Mutating an antibody Fv against an SMI1/KNR4 family protein

The target is an SMI1/KNR4 family protein from Vibrionaceae, possibly a single domain of it. The site spans helices, strands and loops, and includes both acidic and hydrophobic residues.

Target sequence: MNISNKAADSLRMVWLYPNSALNKKIDVSLYKELSEEIPDDILQITEIIPEKDLEKVHNAFSPYMDNSDITPFLVNYGNVVTCIGIGEHNDGFIYCYDADFGCFLLEQNIEFFLYKLVDV

Starting antibody Fv: VH: EVQLVESGGGLVQPGGSLKLSCAASGFTIKGLTMNWVRQAPGKGLEWVARIWIFLGGADTYYADSVKDRFTISRDDSKNTAYLQMNNLKTEDTAVYYCARLNKKKNSNEEYWGQGTLVTVSS VL: QTVVTQEPSLTVSPGGTVTLTCGSSTGAVTTKHQPNWVQQKPGQAPRGLIGSISVRLSGTPARFSGSLLGGKAALTLSGVQPEDEAEYYCLLAFSTIFVFGGGTKLTVL

Structure prediction before any mutation:
Amino acid sequence: MNISNKAADSLRMVWLYPNSALNKKIDVSLYKELSEEIPDDILQITEIIPEKDLEKVHNAFSPYMDNSDITPFLVNYGNVVTCIGIGEHNDGFIYCYDADFGCFLLEQNIEFFLYKLVDV
Amino acid sequence: EVQLVESGGGLVQPGGSLKLSCAASGFTIKGLTMNWVRQAPGKGLEWVARIWIFLGGADTYYADSVKDRFTISRDDSKNTAYLQMNNLKTEDTAVYYCARLNKKKNSNEEYWGQGTLVTVSS
Amino acid sequence: QTVVTQEPSLTVSPGGTVTLTCGSSTGAVTTKHQPNWVQQKPGQAPRGLIGSISVRLSGTPARFSGSLLGGKAALTLSGVQPEDEAEYYCLLAFSTIFVFGGGTKLTVL
Repeated sequence: MNISNKAADSLRMVWLYPNSALNKKIDVSLYKELSEEIPDDILQITEIIPEKDLEKVHNAFSPYMDNSDITPFLVNYGNVVTCIGIGEHNDGFIYCYDADFGCFLLEQNIEFFLYKLVDV
Repeated sequence: EVQLVESGGGLVQPGGSLKLSCAASGFTIKGLTMNWVRQAPGKGLEWVARIWIFLGGADTYYADSVKDRFTISRDDSKNTAYLQMNNLKTEDTAVYYCARLNKKKNSNEEYWGQGTLVTVSS
Repeated sequence: QTVVTQEPSLTVSPGGTVTLTCGSSTGAVTTKHQPNWVQQKPGQAPRGLIGSISVRLSGTPARFSGSLLGGKAALTLSGVQPEDEAEYYCLLAFSTIFVFGGGTKLTVL
């Protein structure tokens, strides 16, 4: 799996500082397209995919996602995963992938994404 | 040709159990959400359950009417979904369909099976 | 309990126009509920008709259109054909669960 420099740096940030993401919630209302298309109002982050599993996860699930240049790195409640762009065109972009409703761009970098996460 | 084929229906006493299967062909269920929907004789459709698998863990959701009695599962290596039905009641009598429902805007594909009849009667 | 309500029956003449509606006990139906429409003819399995509010699924004739109208999901048939006589169900999403409407029996006379 080829991970670009921006995506790799973003993943390292989350692995080094897991409390920046783990158990935090995506507030769906902050994202217009997501809020109009996803039934949930809140998407809690329940798991961080560890570095050792990242390639396995990518290879197993990327062909069945709507965007092949993304890879999951966080697991959310409700059939949702949070993904990061690994292609040249979307390096480090952050997406919400919902198994029923599709894939939605949230932020163009990890720092804006983490800043907008909410506690309970 | 895409097909979903349900099996395992039959006559069972109240309090009994059955396990339904849904074999998919012509497409791969891995990565997709699979659903069970039922229809009591002469009645409308009722959504029953759905399942998605990620990282070996299953995300499962159920209608209140079957919660704690029914268990949805799947074996992606067999391209098959299942519905384990325990503590069956007469109101569970229905044709059971499996379906790949489509709520994504960039796809126009939705698949339904032919159904399998479950009759719960003393 | 969440209830999804449809007209129990409607009648339309061949060539006519009819609109079926789908309402929710929780309030207005919006894009968050992601309405689908399913057709079922007597003795047959259900068939997907409209997904994601307005997307015609594979094999759905152009005379069928889906929309949101007046706080409800709507299925409009323009130029109704005799073979459109069927039962029509809407399906709404409420967070992680789905709920079907009671169905509308459409009679073409």

Residues are numbered sequentially along each chain, and the binder's are marked VH or VL. All structures and binding effects here are computed predictions, not experimental measurements.

Trial 1. Is VL Q34D worth making?

Result: Probably not; binding is predicted to fall sharply. The glutamine hydrogen-bonds to target E37 and rests against target F101. The variant cannot be placed reliably on the target, so its contacts are unknown, but a shorter, negative side chain would plausibly lose the bond and repel E37.

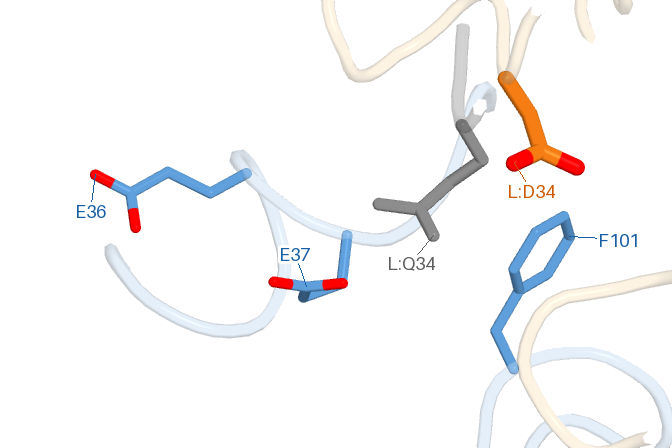
VL Q34D near target E36, E37 and F101, with the old side chain gray, the new one orange and target residues blue. These views use one predicted model apiece and draw its polar contacts as dashes; the text counts only contacts that most of the models share.

Trial 2. True or false: VH R50Q + VL T96I strengthens binding?

Result: False; predicted binding gets weaker. In the running best, VH R50 forms a salt bridge with target D100, and VL T96 lies against target Y77. The variant has no dependable modelled pose. Losing the charge pair is a plausible cost, but the two mutations cannot be judged separately.

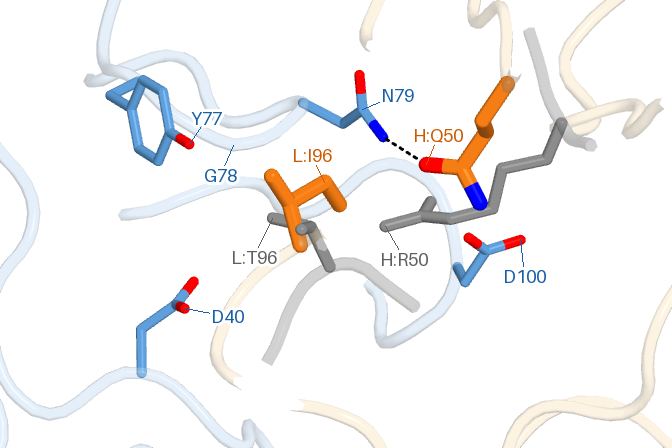
VH R50Q + VL T96I with target D40, Y77, G78, N79 and D100.

Trial 3. How would VH K103F change the interaction with the target?

Result: It is predicted to strengthen it. The lysine touches target F101, whereas phenylalanine lies against both D100 and F101, suggesting that a flat ring covers this surface better. Elsewhere, VH Y61 meets target Y77, and VL Q34 adds a hydrogen bond to the backbone of target E37. This variant becomes the running best.

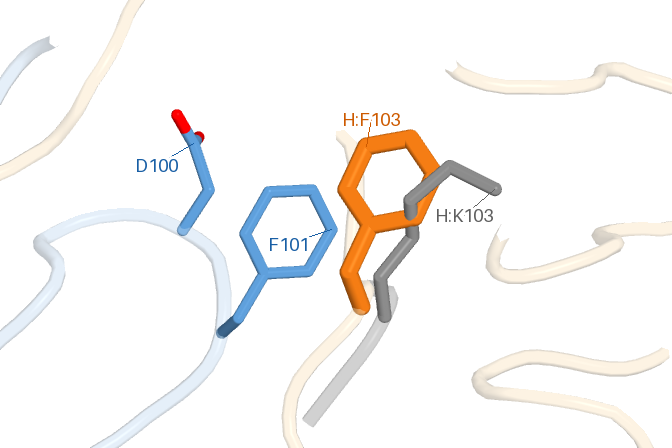
VH K103F with target D100 and F101.

Trial 4. What do you predict VL Q34Y does to target engagement?

Result: Much weaker engagement is expected. The glutamine now bonds to both the side chain and the backbone of target E37. Tyrosine gives no trustworthy pose; its ring may be too bulky to reproduce that arrangement.

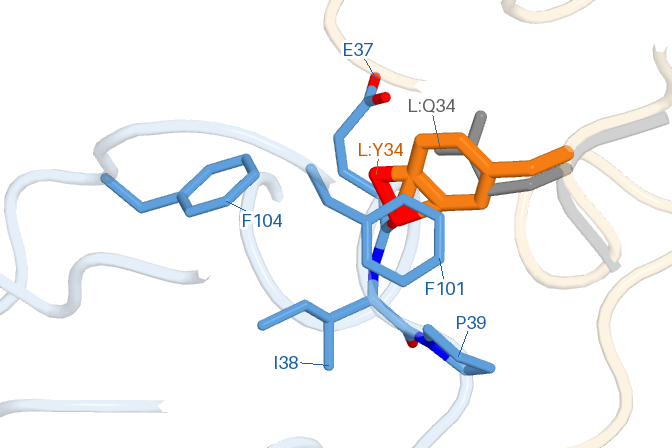
VL Q34Y with target E37, I38, P39, F101 and F104.

Trial 5. You need a binder at least as good as the running best. Does VH F103T clear that bar?

Result: No, it is predicted to fall far short. Threonine still touches target D100 and F101, and even adds a hydrogen bond to the D100 backbone. That bond apparently cannot replace the broad surface of the phenylalanine ring.

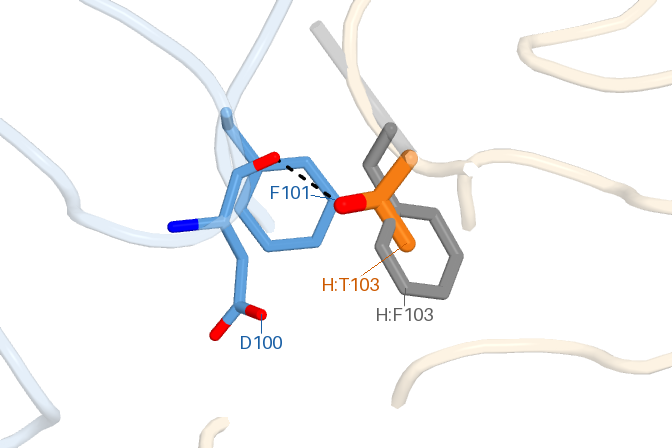
VH F103T with target D100 and F101.

Trial 6. Is VH G31Y worth making?

Result: Probably, yes. A gain in binding is predicted. Glycine only grazes target Y64, while tyrosine reaches A60, F61 and Y64 on a target helix. The added packing seems to outweigh losses elsewhere, including the hydrogen bond from VH Y61 to the backbone of target G78. The mutation joins the running best.

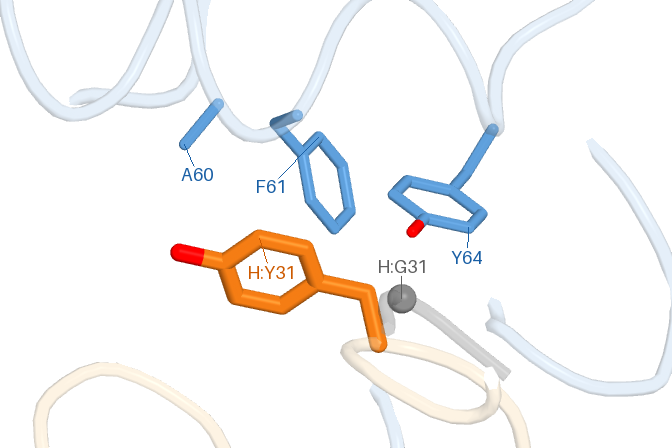
VH G31Y with target A60, F61 and Y64.

Trial 7. True or false: VL Q34R strengthens binding?

Result: False; modelled binding weakens. Arginine keeps the hydrogen bond to the backbone of target E37 and forms a salt bridge with its side chain, but loses glutamine's contact with target P39. Fit may matter more here than complementary charge.

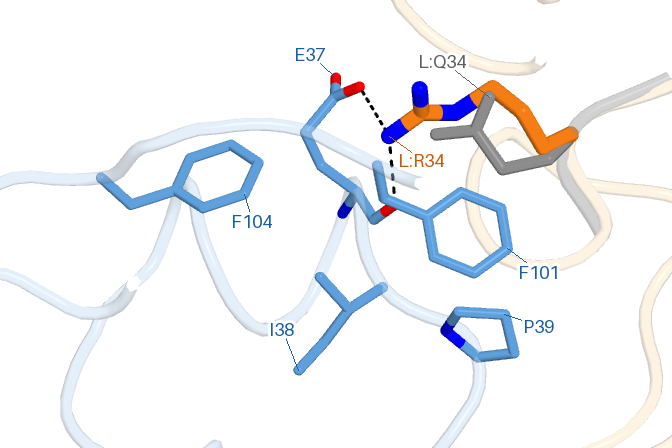
VL Q34R with target E37, I38, P39, F101 and F104.

Trial 8. How would VH K104H change the interaction?

Result: It is expected to weaken it. The lysine hydrogen-bonds to target Y97 and the backbone of target A99. Histidine keeps the A99 bond and adds bonds to the backbone of target D100, but loses Y97. Lysine's reach and positive charge probably suit this acidic neighbourhood better.

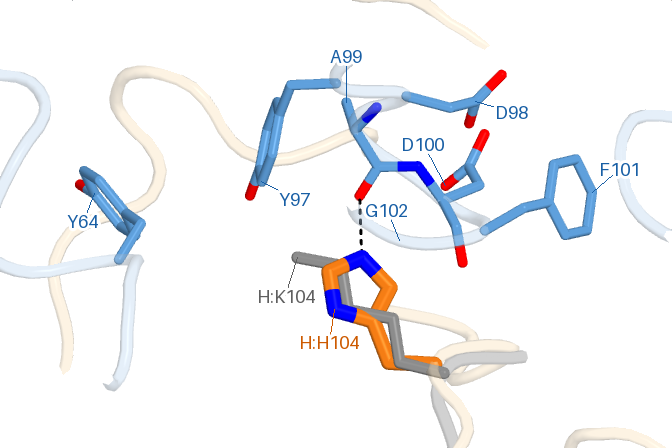
VH K104H with target Y64, Y97, D98, A99, D100, F101 and G102.

Trial 9. What do you predict VH G57R + VL T96G does to target engagement?

Result: Stronger engagement is predicted. VH G57 has no consistent contact, and arginine there just brushes target T46 and V75. At VL 96, glycine gives up most of threonine's contact with target D40. Nearby, VL S95 gains packing against D40, and VL A93 shifts from target P39 to F101. These small changes do not clearly explain the gain, and neither mutation can take the credit alone. Both are carried forward.

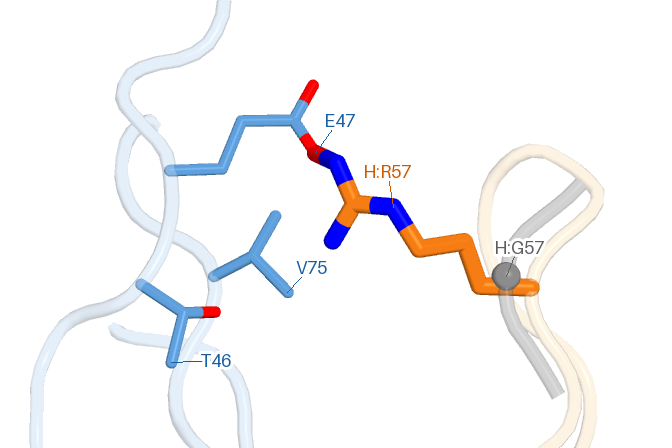
VH G57R with target T46, E47 and V75.

Trial 10. Does VH F54L give a binder at least as good as the running best?

Result: No, its predicted binding falls short. The phenylalanine sits in a hydrophobic pocket of target I49, V57, F61, P72, V75 and V81. Leucine reaches only F61 and V75, so it probably leaves the pocket underfilled despite being hydrophobic too.

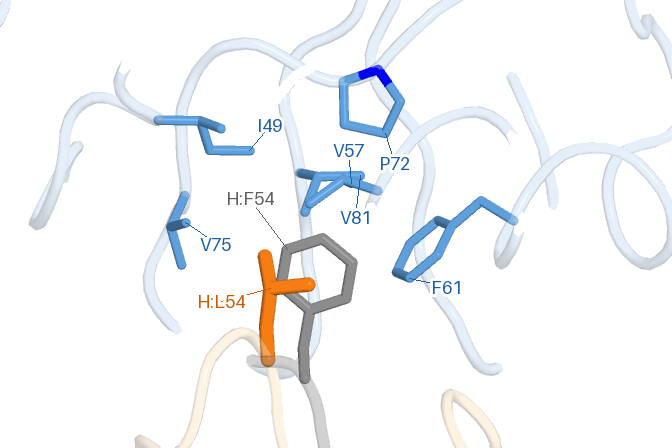
VH F54L with target I49, V57, F61, P72, V75 and V81.

Trial 11. Is VL T31V worth making?

Result: Probably not; a large drop in binding is predicted. Threonine hydrogen-bonds to the backbone of target E36, whereas valine merely rests against that residue. The two side chains are nearly the same shape, which points to the missing hydroxyl as the cause.

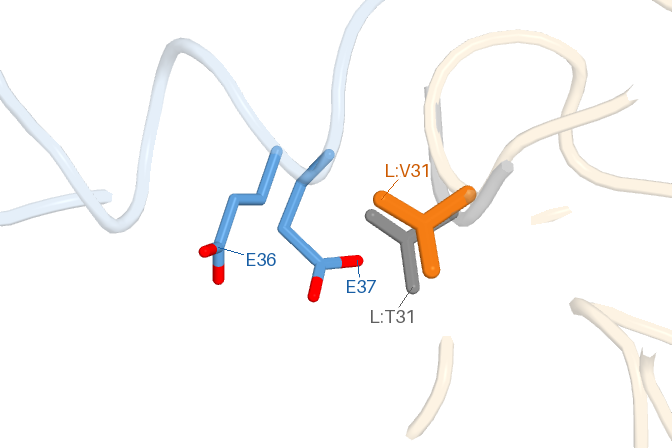
VL T31V with target E36 and E37.

Trial 12. True or false: VH Y31H strengthens binding?

Result: False; computed binding is essentially unchanged. Histidine keeps the contacts with target F61 and Y64, and trades packing against target A60 for a hydrogen bond to its backbone. Either ring seems to serve, and the running best keeps tyrosine.

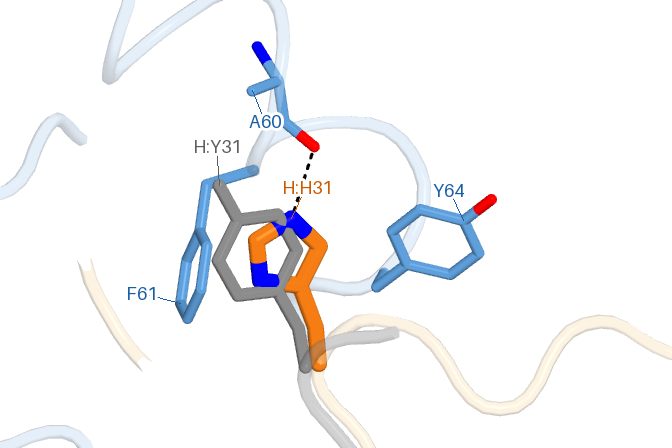
VH Y31H with target A60, F61 and Y64.

Trial 13. How would VH K30S + VH K105P change the interaction?

Result: It is predicted to weaken it. VH K30 hardly meets target Y64, while the serine bonds to Y64 through its own backbone. VH K105 forms a salt bridge with target E37, while proline makes no lasting contact. The lost bridge or a stiffened loop could be responsible, though neither mutation is tested alone.

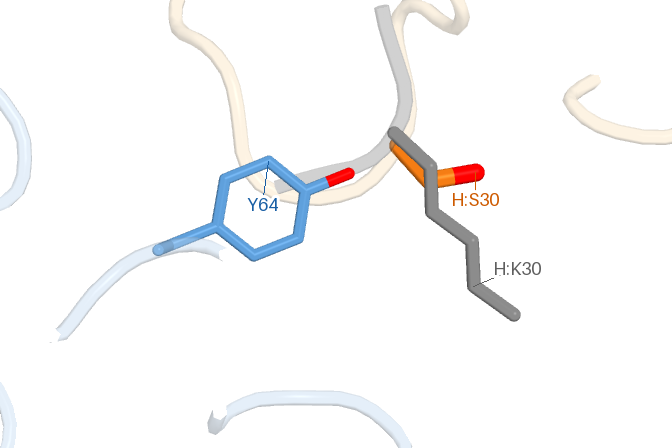
VH K30S with target Y64.

Trial 14. What do you predict VH R57K does to target engagement?

Result: No real change is expected. Lysine replaces arginine's faint contacts at target T46 and V75 with a salt bridge to target E47. Pairing charges means stripping water from them, which may cancel the benefit. Arginine stays.

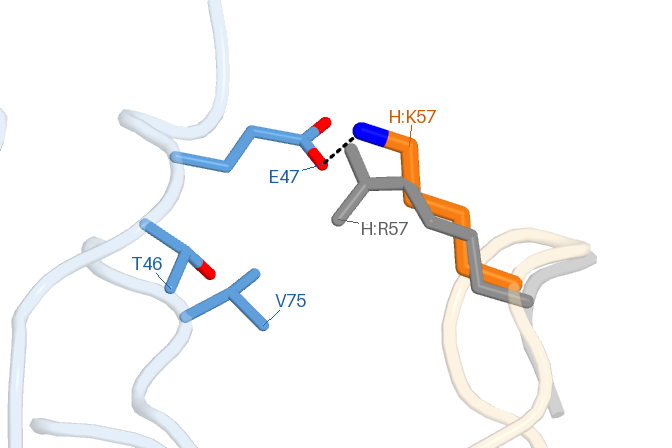
VH R57K with target T46, E47 and V75.

Trial 15. You need to match the running best or beat it. Does VL K32Y + VL Q34N clear that bar?

Result: No, predicted binding falls far short. VL K32 hydrogen-bonds to the backbones of target S35, I38 and D40 and forms a salt bridge with D41. Tyrosine loses these, though it bonds to the backbone of target P39. At VL 34, the shorter asparagine still touches target F101 but loses the bonds to E37. Either loss, or both, could account for the drop.

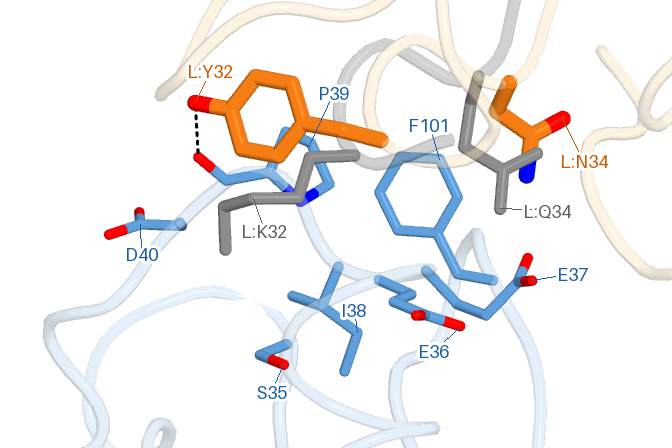
VL K32Y + VL Q34N with target S35, E36, E37, I38, P39, D40 and F101.

Trial 16. Is VH D59N worth making?

Result: Not for binding; no change is expected. Aspartate lies against target G78, and asparagine hydrogen-bonds to its backbone, while VL S95 loses its packing against target D40. The negative charge appears dispensable, and the running best stays as it is.

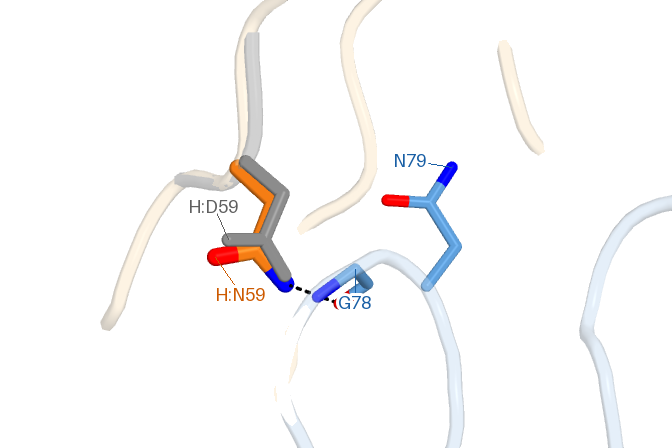
VH D59N with target G78 and N79.

The overall best is the design from trial 9, carrying VH G31Y + VH G57R + VH K103F + VL T96G. It is predicted to bind far better than the start, and its interface is modelled with confidence.

Final sequence: VH: EVQLVESGGGLVQPGGSLKLSCAASGFTIKYLTMNWVRQAPGKGLEWVARIWIFLGRADTYYADSVKDRFTISRDDSKNTAYLQMNNLKTEDTAVYYCARLNFKKNSNEEYWGQGTLVTVSS VL: QTVVTQEPSLTVSPGGTVTLTCGSSTGAVTTKHQPNWVQQKPGQAPRGLIGSISVRLSGTPARFSGSLLGGKAALTLSGVQPEDEAEYYCLLAFSGIFVFGGGTKLTVL

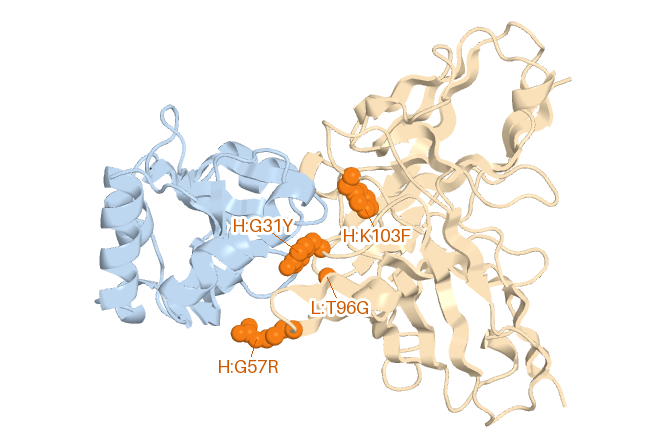
The whole final complex, with the target pale blue, the binder pale orange and side chains that differ from the start as orange spheres.

What does this target want from a binder? On its nonpolar surfaces, the predictions favor rings: phenylalanine at VH 54 in the pocket around target F61 and V75, phenylalanine at VH 103 against target F101, and tyrosine or histidine at VH 31 beside target Y64.

Along the acidic target stretch from S35 to D41, they favor well-placed hydrogen-bond donors, namely threonine at VL 31 and glutamine at VL 34. They also prefer lysine to histidine at VH 104, where it reaches target Y97. VL K32, VH K105 and VH R50 pair with target D41, E37 and D100 respectively and look worth keeping, although each is changed only alongside another mutation. Likewise, a basic residue at VH 57 and glycine at VL 96 are supported only as a pair. VH 59 accepts aspartate or asparagine.

The predictions argue against shrinking the phenylalanines, removing the hydroxyl at VL 31, or putting a charged or bulky residue at VL 34. An extra hydrogen bond or salt bridge does not by itself mean better predicted binding.